Reading a nanobody interface, one mutant at a time

The starting design is a 116-residue nanobody with no reliably predicted position on its target, an ABATE domain-containing protein from Actinomycetes. Nothing here is measured: every structure and outcome is computed.

Target: MDDGAAMPAAARLIRDFVNTVEPQIDHETLTSADHLRDWFVERQLMPAGTQLGPADLDLAVTVREGLRAVLLGHAG

Starting nanobody: QVQLQESGGGLVQPGGSLRLSCAASGDISSIFAIGWYRQSPGKQRELVATILPFLSAGHVYSVKGRFTISRENAKNAWYLQMNSLKPEDTGVYYCHALLLSGSESWGQGTQVTVSS

Predicted complex (target, then binder):
């Protein structure tokens, strides 16, 4: 069901990205650069076949944890 | 806060090309994603390309194979290159920023008309 019509909720995308780790059950979804690529490809944020490296994974995890801190720290 | 300003829309023949520009000002470091959306008459707004500035600067992403998003060198600006344009590409094109706070910023939109 890809009609390309609906604007994705921006807050939902950010929330889903932050939730790629579930600390309560010690679960990490982003375990490799390939898994990171696939996460973005599934959400149409990256073309299939894009090649990411370990540095991209490190940056993404760093950004994710920064977002978590901001979201947990403030209501706004 | 981030402010976005689009430019580059206009009238173009089928098969032609057009390059839209999105200039950003304000807290650029807060941007998680820059996207281009379009709204065709009678349809909902749809994502056509996006770029994730915090990843490698050389990555170029598109939802539609004919459309490519890239970053302007030495500026806080992003381009949407649209090739092989068709009448169904007619619509208003919006630049969108998703911020690290979860907030969004939208430009005013620029009209693209592909004459049949």
């Amino acid at each position: 069901m890809d009609d390309g019509a609906a604007m994705p909720a921006a807050a939902r995308l950010i929330r889903d990205f932050v939730n790629t780790v579930e600390p309560q059950i010690d679960h990490e979804t982003l375990t490799s650069a390939d898994h990171l690529r696939d996460w973005f490809v599934e959400r149409q944020l990256m073309p299939a076949g894009t090649q990411l490296g370990p540095a991209d994974l490190d940056l993404a995890v760093t950004v994710r944890e920064g977002l978590r801190a901001v979201l947990l720290g403030h209501a706004g | 806060q981030v402010q976005l300003q689009e430019s580059g829309g206009g009238l173009v023949q089928p098969g032609g090309s057009l390059r839209l520009s999105c200039a950003a000002s304000g807290d650029i470091s807060s941007i998680f994603a820059i996207g281009w959306y379009r709204q065709s008459p009678g349809k909902q707004r749809e994502l056509v390309a996006t770029i994730l500035p915090f990843l490698s600067a050389g990555h170029v992403y598109s939802v539609k194979g004919r459309f490519t998003i890239s970053r302007e060198n030495a500026k806080n600006a992003w381009y949407l290159q649209m090739n092989s344009l068709k009448p169904e590409d007619t619509g208003v094109y919006y630049c969108h920023a998703l911020l690290l706070s979860g907030s969004e910023s939208w430009g005013q939109g620029t009209q693209v008309t592909v004459s049949s």

Residues are numbered sequentially along each chain, not by an antibody scheme. Every change is in the nanobody, and each mutant is made from and compared with the current lead, initially the starting design.

Problem. What happens with valine in place of Phe32 in CDR1 and tryptophan in place of Leu98 in CDR3, where neither original residue has an established contact?

Solution. Computed binding goes down. The nanobody still has no dependable placement, so contacts cannot explain the loss.

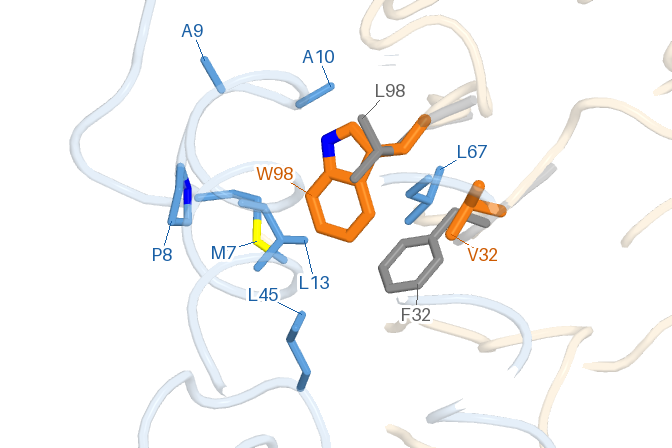
Trp98 and Val32 near target Ala10, Leu13 and Leu45, with old side chains gray, new ones orange and target residues blue. The close-ups each come from a single predicted structure, whose polar contacts are dashed; only those that persist from model to model count as bonds in the text.

Problem. What about leucine in place of both Phe32 and, in CDR2, Phe54, again without known partners?

Solution. This mutant scores below the start and remains unplaced. Losing two aromatic rings may cost useful surface, but that is conjecture.

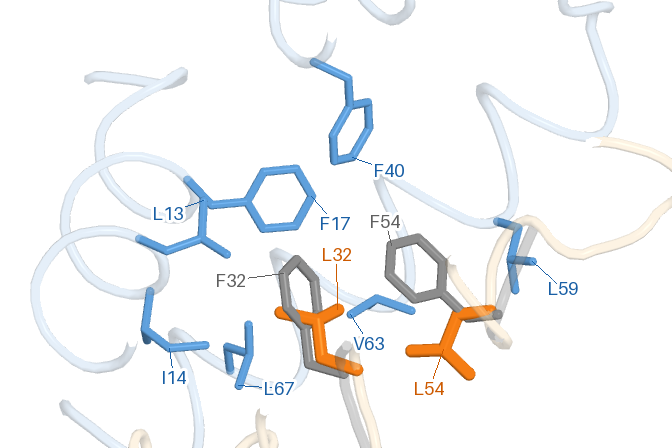
Leu32 and Leu54 with target Ile14, Phe17, Phe40 and Val63.

Problem. Neither His59 in CDR2 nor Leu100 in CDR3 has a known partner. What does tyrosine in place of each do?

Solution. Predicted binding is about unchanged, and the start stays. A pose does emerge, with Tyr59 brushing target Pro47, Ala48 and Thr50 and Tyr100 resting on target Leu67, yet it brings no advantage.

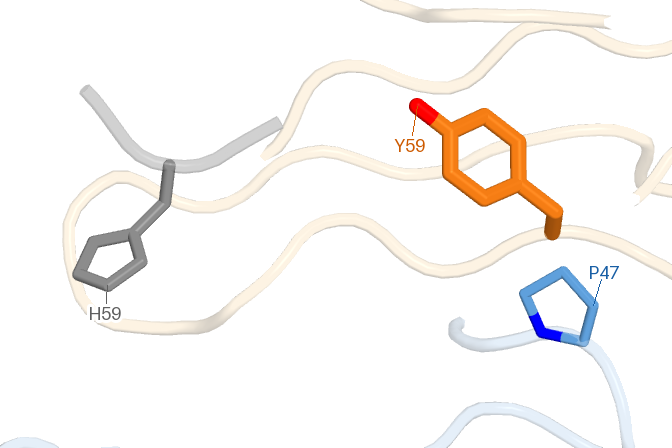
Tyr59 near target Pro47, with the old binder laid onto the new pose.

Problem. How does the unplaced start respond to methionine in place of Phe32 and valine in place of Phe54?

Solution. With a predicted loss, and still no settled pose. Both pairs removing these two rings have done poorly, though neither isolates a position.

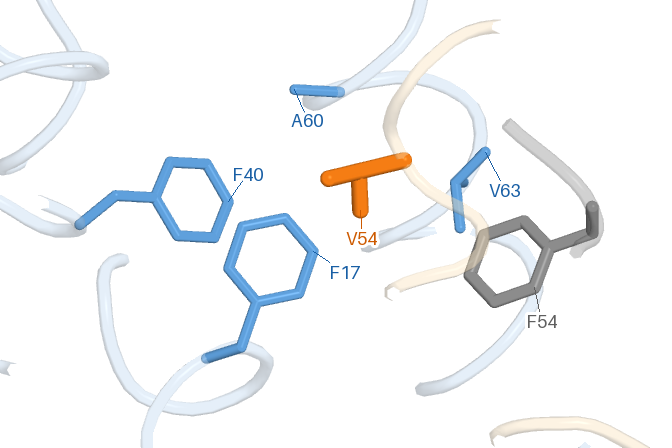
Val54 near target Phe40, Ala60 and Val63, with the old binder laid onto the new pose.

Problem. Ala57 in CDR2 has no assignable contact. Does threonine in place of Ala57 matter?

Solution. The mutant scores level with the start and is not kept. Its placement stays uncertain, leaving no evident partner for the added hydroxyl.

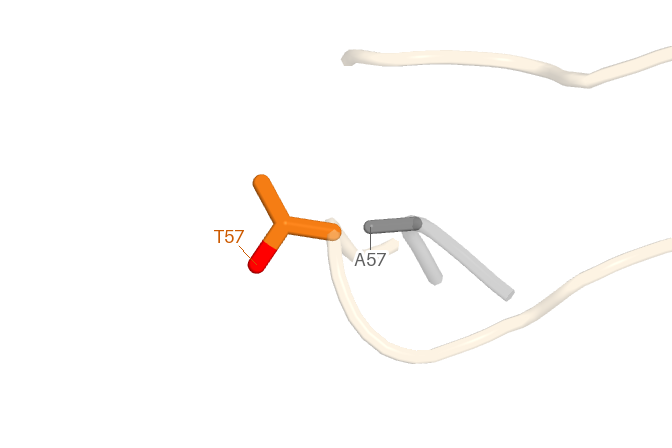
Threonine in place of Ala57, with no target residue close enough to draw.

Problem. And isoleucine in place of Leu98, which likewise has no defined contact?

Solution. Computed binding goes up sharply, and this becomes the current lead. The nanobody now docks, with Ile98 against Ala10, Leu13 and Ile14 on a target helix. Isoleucine is leucine's size but branches nearer the backbone, so the likely benefit is better fit to this nonpolar patch or a steadier CDR3.

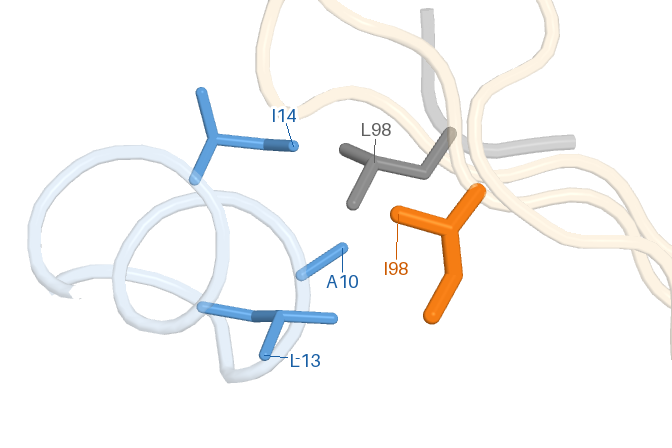
Isoleucine in place of Leu98, with target Ala10, Leu13 and Ile14.

Problem. In CDR2, Thr50 touches target Leu45 and hydrogen-bonds to its backbone, while Phe54 lies on target Ala60 and Val63. What follows from tyrosine in place of Thr50 and tryptophan in place of Phe54?

Solution. A large predicted gain, and both are carried forward. Tyr50 gives up the hydrogen bond but stays on target Leu45, which nanobody Leu52 now also meets. Trp54 keeps the old contacts and adds target Phe40 and Leu59. Broader hydrophobic burial probably helps, though the credit cannot be divided.

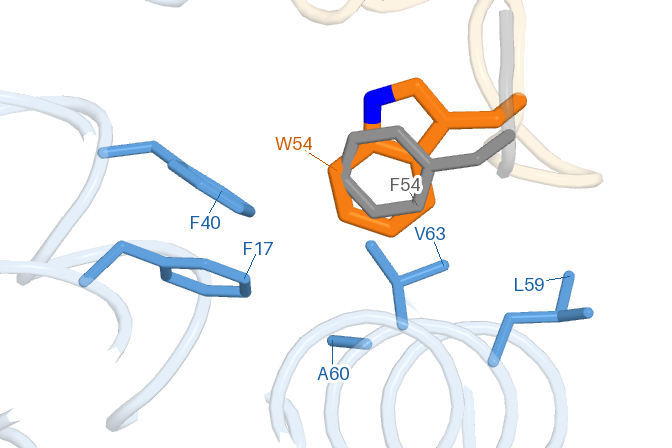
Tryptophan in place of Phe54, with target Phe40, Leu59, Ala60 and Val63.

Problem. Trp54 covers that patch, and Leu100 leans on target Leu67. What of aspartate in place of Trp54 and proline in place of Leu100?

Solution. Predicted binding is greatly reduced, and no reliable pose survives. Aspartate offers charge to an oily surface and proline constrains the backbone; either could be responsible.

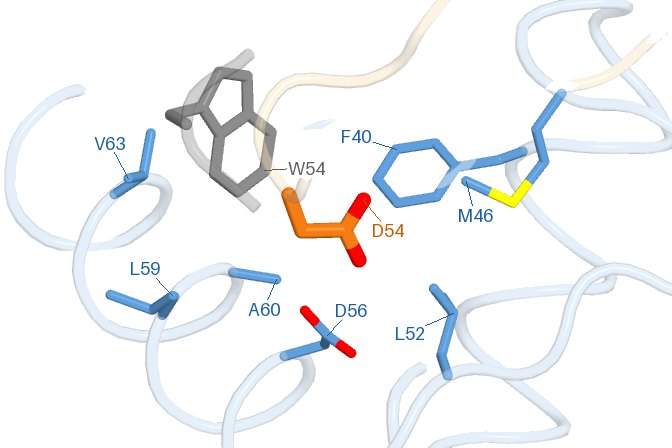
Asp54 laid onto the earlier pose, with target Phe40, Leu59 and Val63.

Problem. Leu55 in CDR2 contacts target Phe40 and Asp56; Leu99 in CDR3 grazes target Ile14. How do glutamate in place of Leu55 and isoleucine in place of Leu99 fare?

Solution. They score far below the current lead, and the docking becomes uncertain. Glutamate would bring negative charge beside target Asp56, a plausible penalty, although Ile99 may contribute.

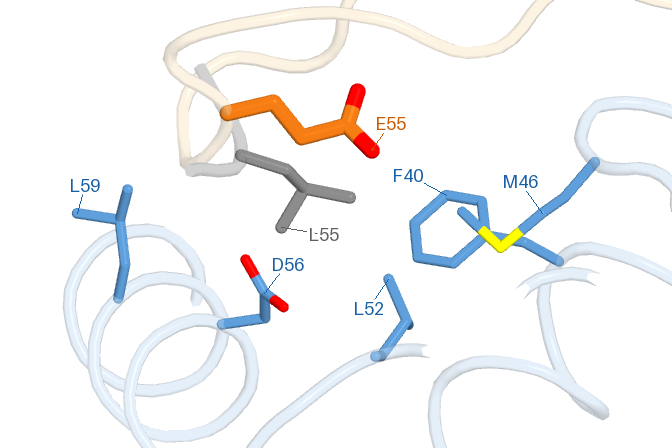
Glutamate in place of Leu55, with target Phe40, Asp56 and Leu59.

Problem. Gly102 in CDR3 makes a backbone-to-backbone hydrogen bond with target Ala11. What if phenylalanine goes in place of Gly102, and glycine in place of Leu55, the neighbor of target Phe40 and Asp56?

Solution. Computed binding goes down steeply, leaving no clear pose. Presumably glycine removes useful packing, the ring crowds a close backbone approach, or both.

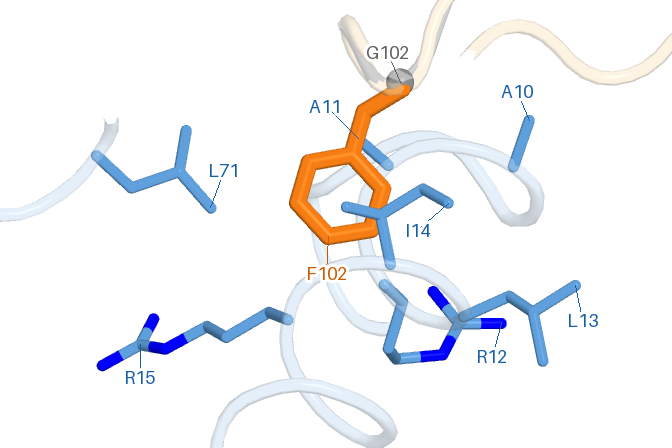
Phe102 laid onto the earlier pose, with target Ala10, Ala11 and Ile14.

Problem. Leu52 in CDR2 sits against target Phe40 and Leu45, and Leu99 skims target Ile14. What comes of glutamate in place of Leu52 and alanine in place of Leu99?

Solution. The pair is predicted to destabilize the complex severely, and its placement is lost. Burying a carboxylate among nonpolar residues is probably costly, but Ala99 is not tested separately.

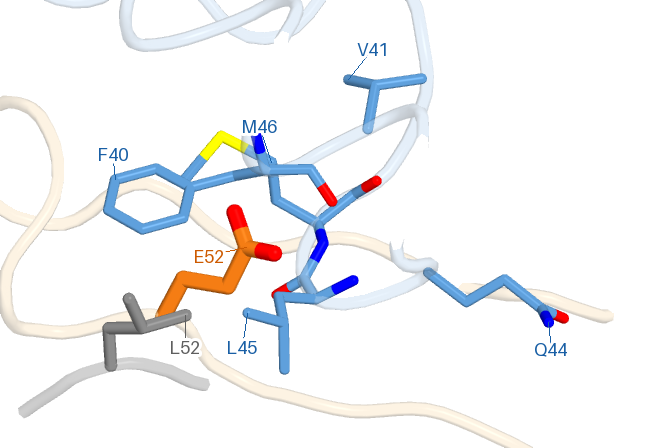
Glu52 laid onto the earlier pose, with target Phe40, Gln44 and Leu45.

Problem. Given those same contacts, with target Phe40, Leu45 and Ala11, what about tryptophan in place of Leu52 and alanine in place of Gly102?

Solution. Predicted binding holds about steady, so the current lead stays. Trp52 retains both partners, while Ala102 loses the hydrogen bond and only brushes the target. The nanobody shifts: its Phe32 trades target Ile14 for Val63 and Leu67, its Tyr50 trades target Leu45 for Leu13, and its Leu47 leaves target Gln44. Gains seem to offset losses.

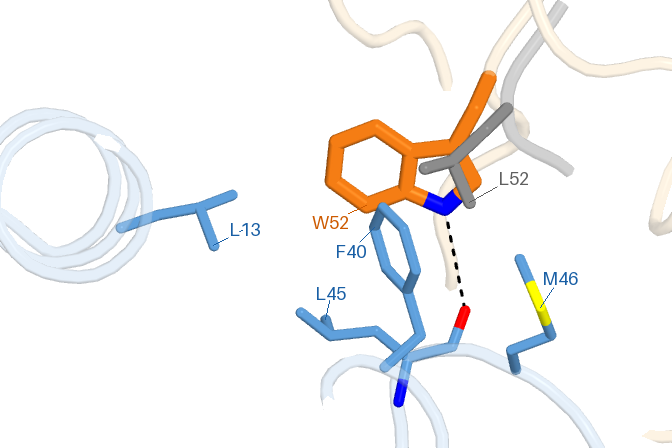
Tryptophan in place of Leu52, with target Leu13, Phe40 and Leu45.

Problem. In CDR3, Leu100 touches target Leu67 and Ser103 just reaches target Ala10. What do lysine in place of Leu100 and leucine in place of Ser103 do?

Solution. The mutant scores about even and is set aside. Lys100 still lies on target Leu67, probably through its hydrocarbon stem. Leu103 finds no lasting partner, and nanobody Leu52 slips off target Leu45.

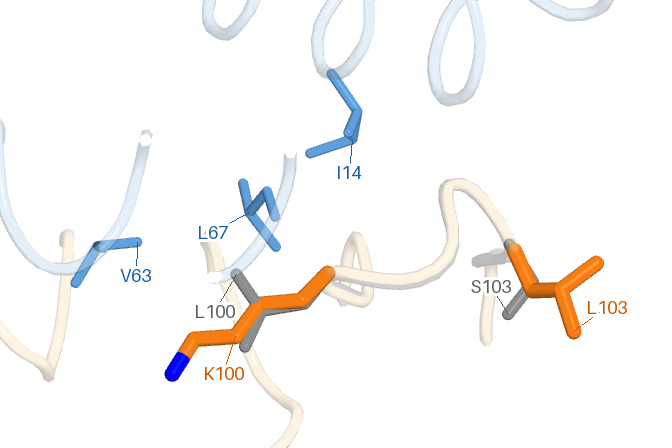
Lys100 and Leu103 with target Ile14, Val63 and Leu67.

Problem. In CDR2, Ser56 and Ala57 both hydrogen-bond to target Asp56 through their backbones, and the serine adds a side-chain bond. What about lysine in place of Ser56 and threonine in place of Ala57?

Solution. Predicted binding is improved, and both join the current lead. The backbone bonds persist. Lys56 exchanges the serine's extra bond for contact with target Ala55, while Thr57 presses against target Asp56 and adds its own hydrogen bond. Threonine made no difference in the unplaced start; here it may profit from having a partner, or lysine may supply the gain.

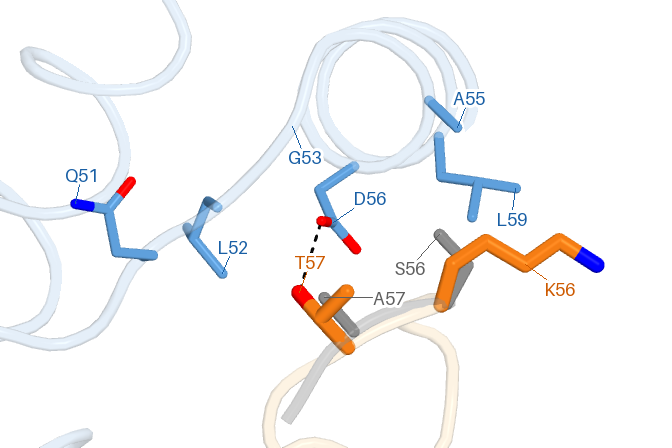
Thr57 and Lys56 with target Ala55, Asp56 and Leu59.

Problem. Leu99 still grazes target Ile14, and Gly102 bonds to target Ala11. What results from tyrosine in place of Leu99 and aspartate in place of Gly102?

Solution. A heavy predicted loss, with no trustworthy pose. Position 102 may lack room for much beyond alanine. However, every mutant altering Leu99 has also lost its pose, so the cause remains open.

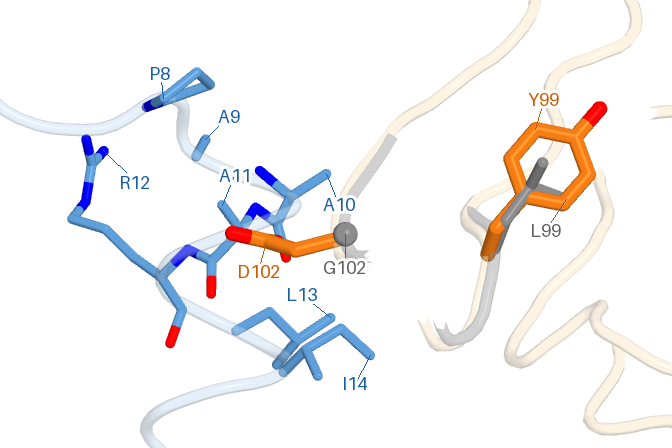
Asp102 and Tyr99 laid onto the earlier pose, with target Ala10, Ala11 and Ile14.

Problem. Thr57 holds target Asp56, while neighboring Gly58 has no steady contact. What happens with alanine in place of Thr57 and leucine in place of Gly58?

Solution. Computed binding goes down markedly. Leu58 reaches target Met46 and Pro47, and nanobody Phe32 gains target Phe40, but Ala57 and Lys56 lose their hydrogen bonds to target Asp56, and nanobody Leu52 leaves target Leu45. The new packing apparently cannot repay the disrupted polar anchor.

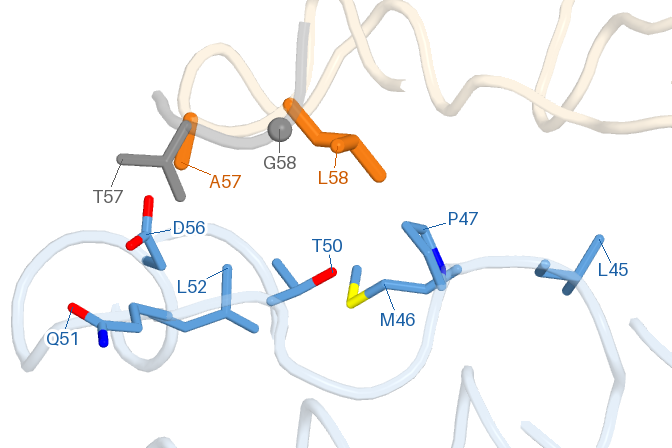
Ala57 and Leu58 with target Met46, Pro47 and Asp56.

Problem. Leu52 meets target Phe40 and Leu45, and Leu100 meets target Leu67. How do tryptophan in place of Leu52 and phenylalanine in place of Leu100 compare?

Solution. They score far below the current lead. Yet Trp52 adds target Met46 and a hydrogen bond to the backbone of target Leu45, Phe100 adds target Val63, and nanobody Ile98 gains target Ile14. These contacts do not explain the loss, especially as Trp52 was tolerated in an earlier pair.

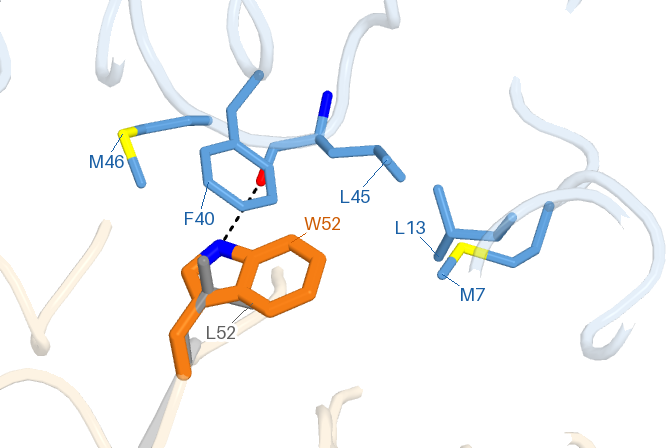
Tryptophan in place of Leu52, with target Phe40, Leu45 and Met46.

The best design overall carries Tyr50, Trp54, Lys56, Thr57 and Ile98. Its predicted binding is far above the start's, and its modelled interface is well defined.

Final nanobody: QVQLQESGGGLVQPGGSLRLSCAASGDISSIFAIGWYRQSPGKQRELVAYILPWLKTGHVYSVKGRFTISRENAKNAWYLQMNSLKPEDTGVYYCHAILLSGSESWGQGTQVTVSS

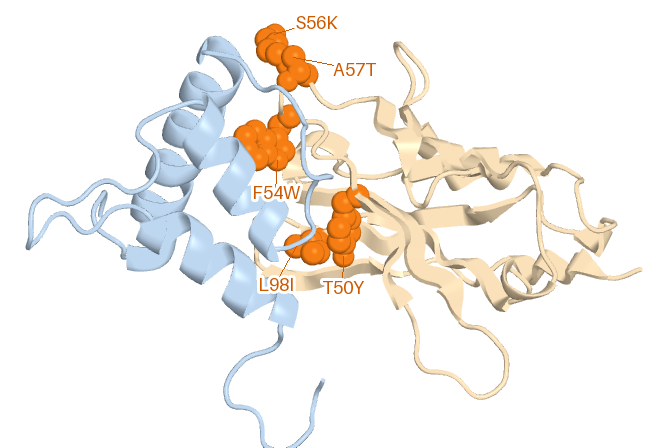
The whole final complex, with the target pale blue, the nanobody pale orange and side chains that differ from the start as orange spheres.

What does this target want? The predictions favor nonpolar side chains across its helices: isoleucine at nanobody position 98 on target Ala10 and Leu13, phenylalanine at 32 on target Leu13, Ile14 and Phe17, and tryptophan at 54 on target Phe40, Leu59, Ala60 and Val63. Nanobody Tyr50 and Leu52 cover target Leu45, and Leu100 covers target Leu67, a contact lysine can also make. Hydrogen bonds complete the fit, from nanobody Lys56 and Thr57 to target Asp56, and from nanobody Gly102 to the backbone of target Ala11.

Though the evidence comes from paired changes, the predictions discourage acidic residues at nanobody positions 52, 54 and 55, bulk or charge at 102, replacing Leu99, and disturbing the loop at 57 and 58. They also give no assured reward for extra contacts alone.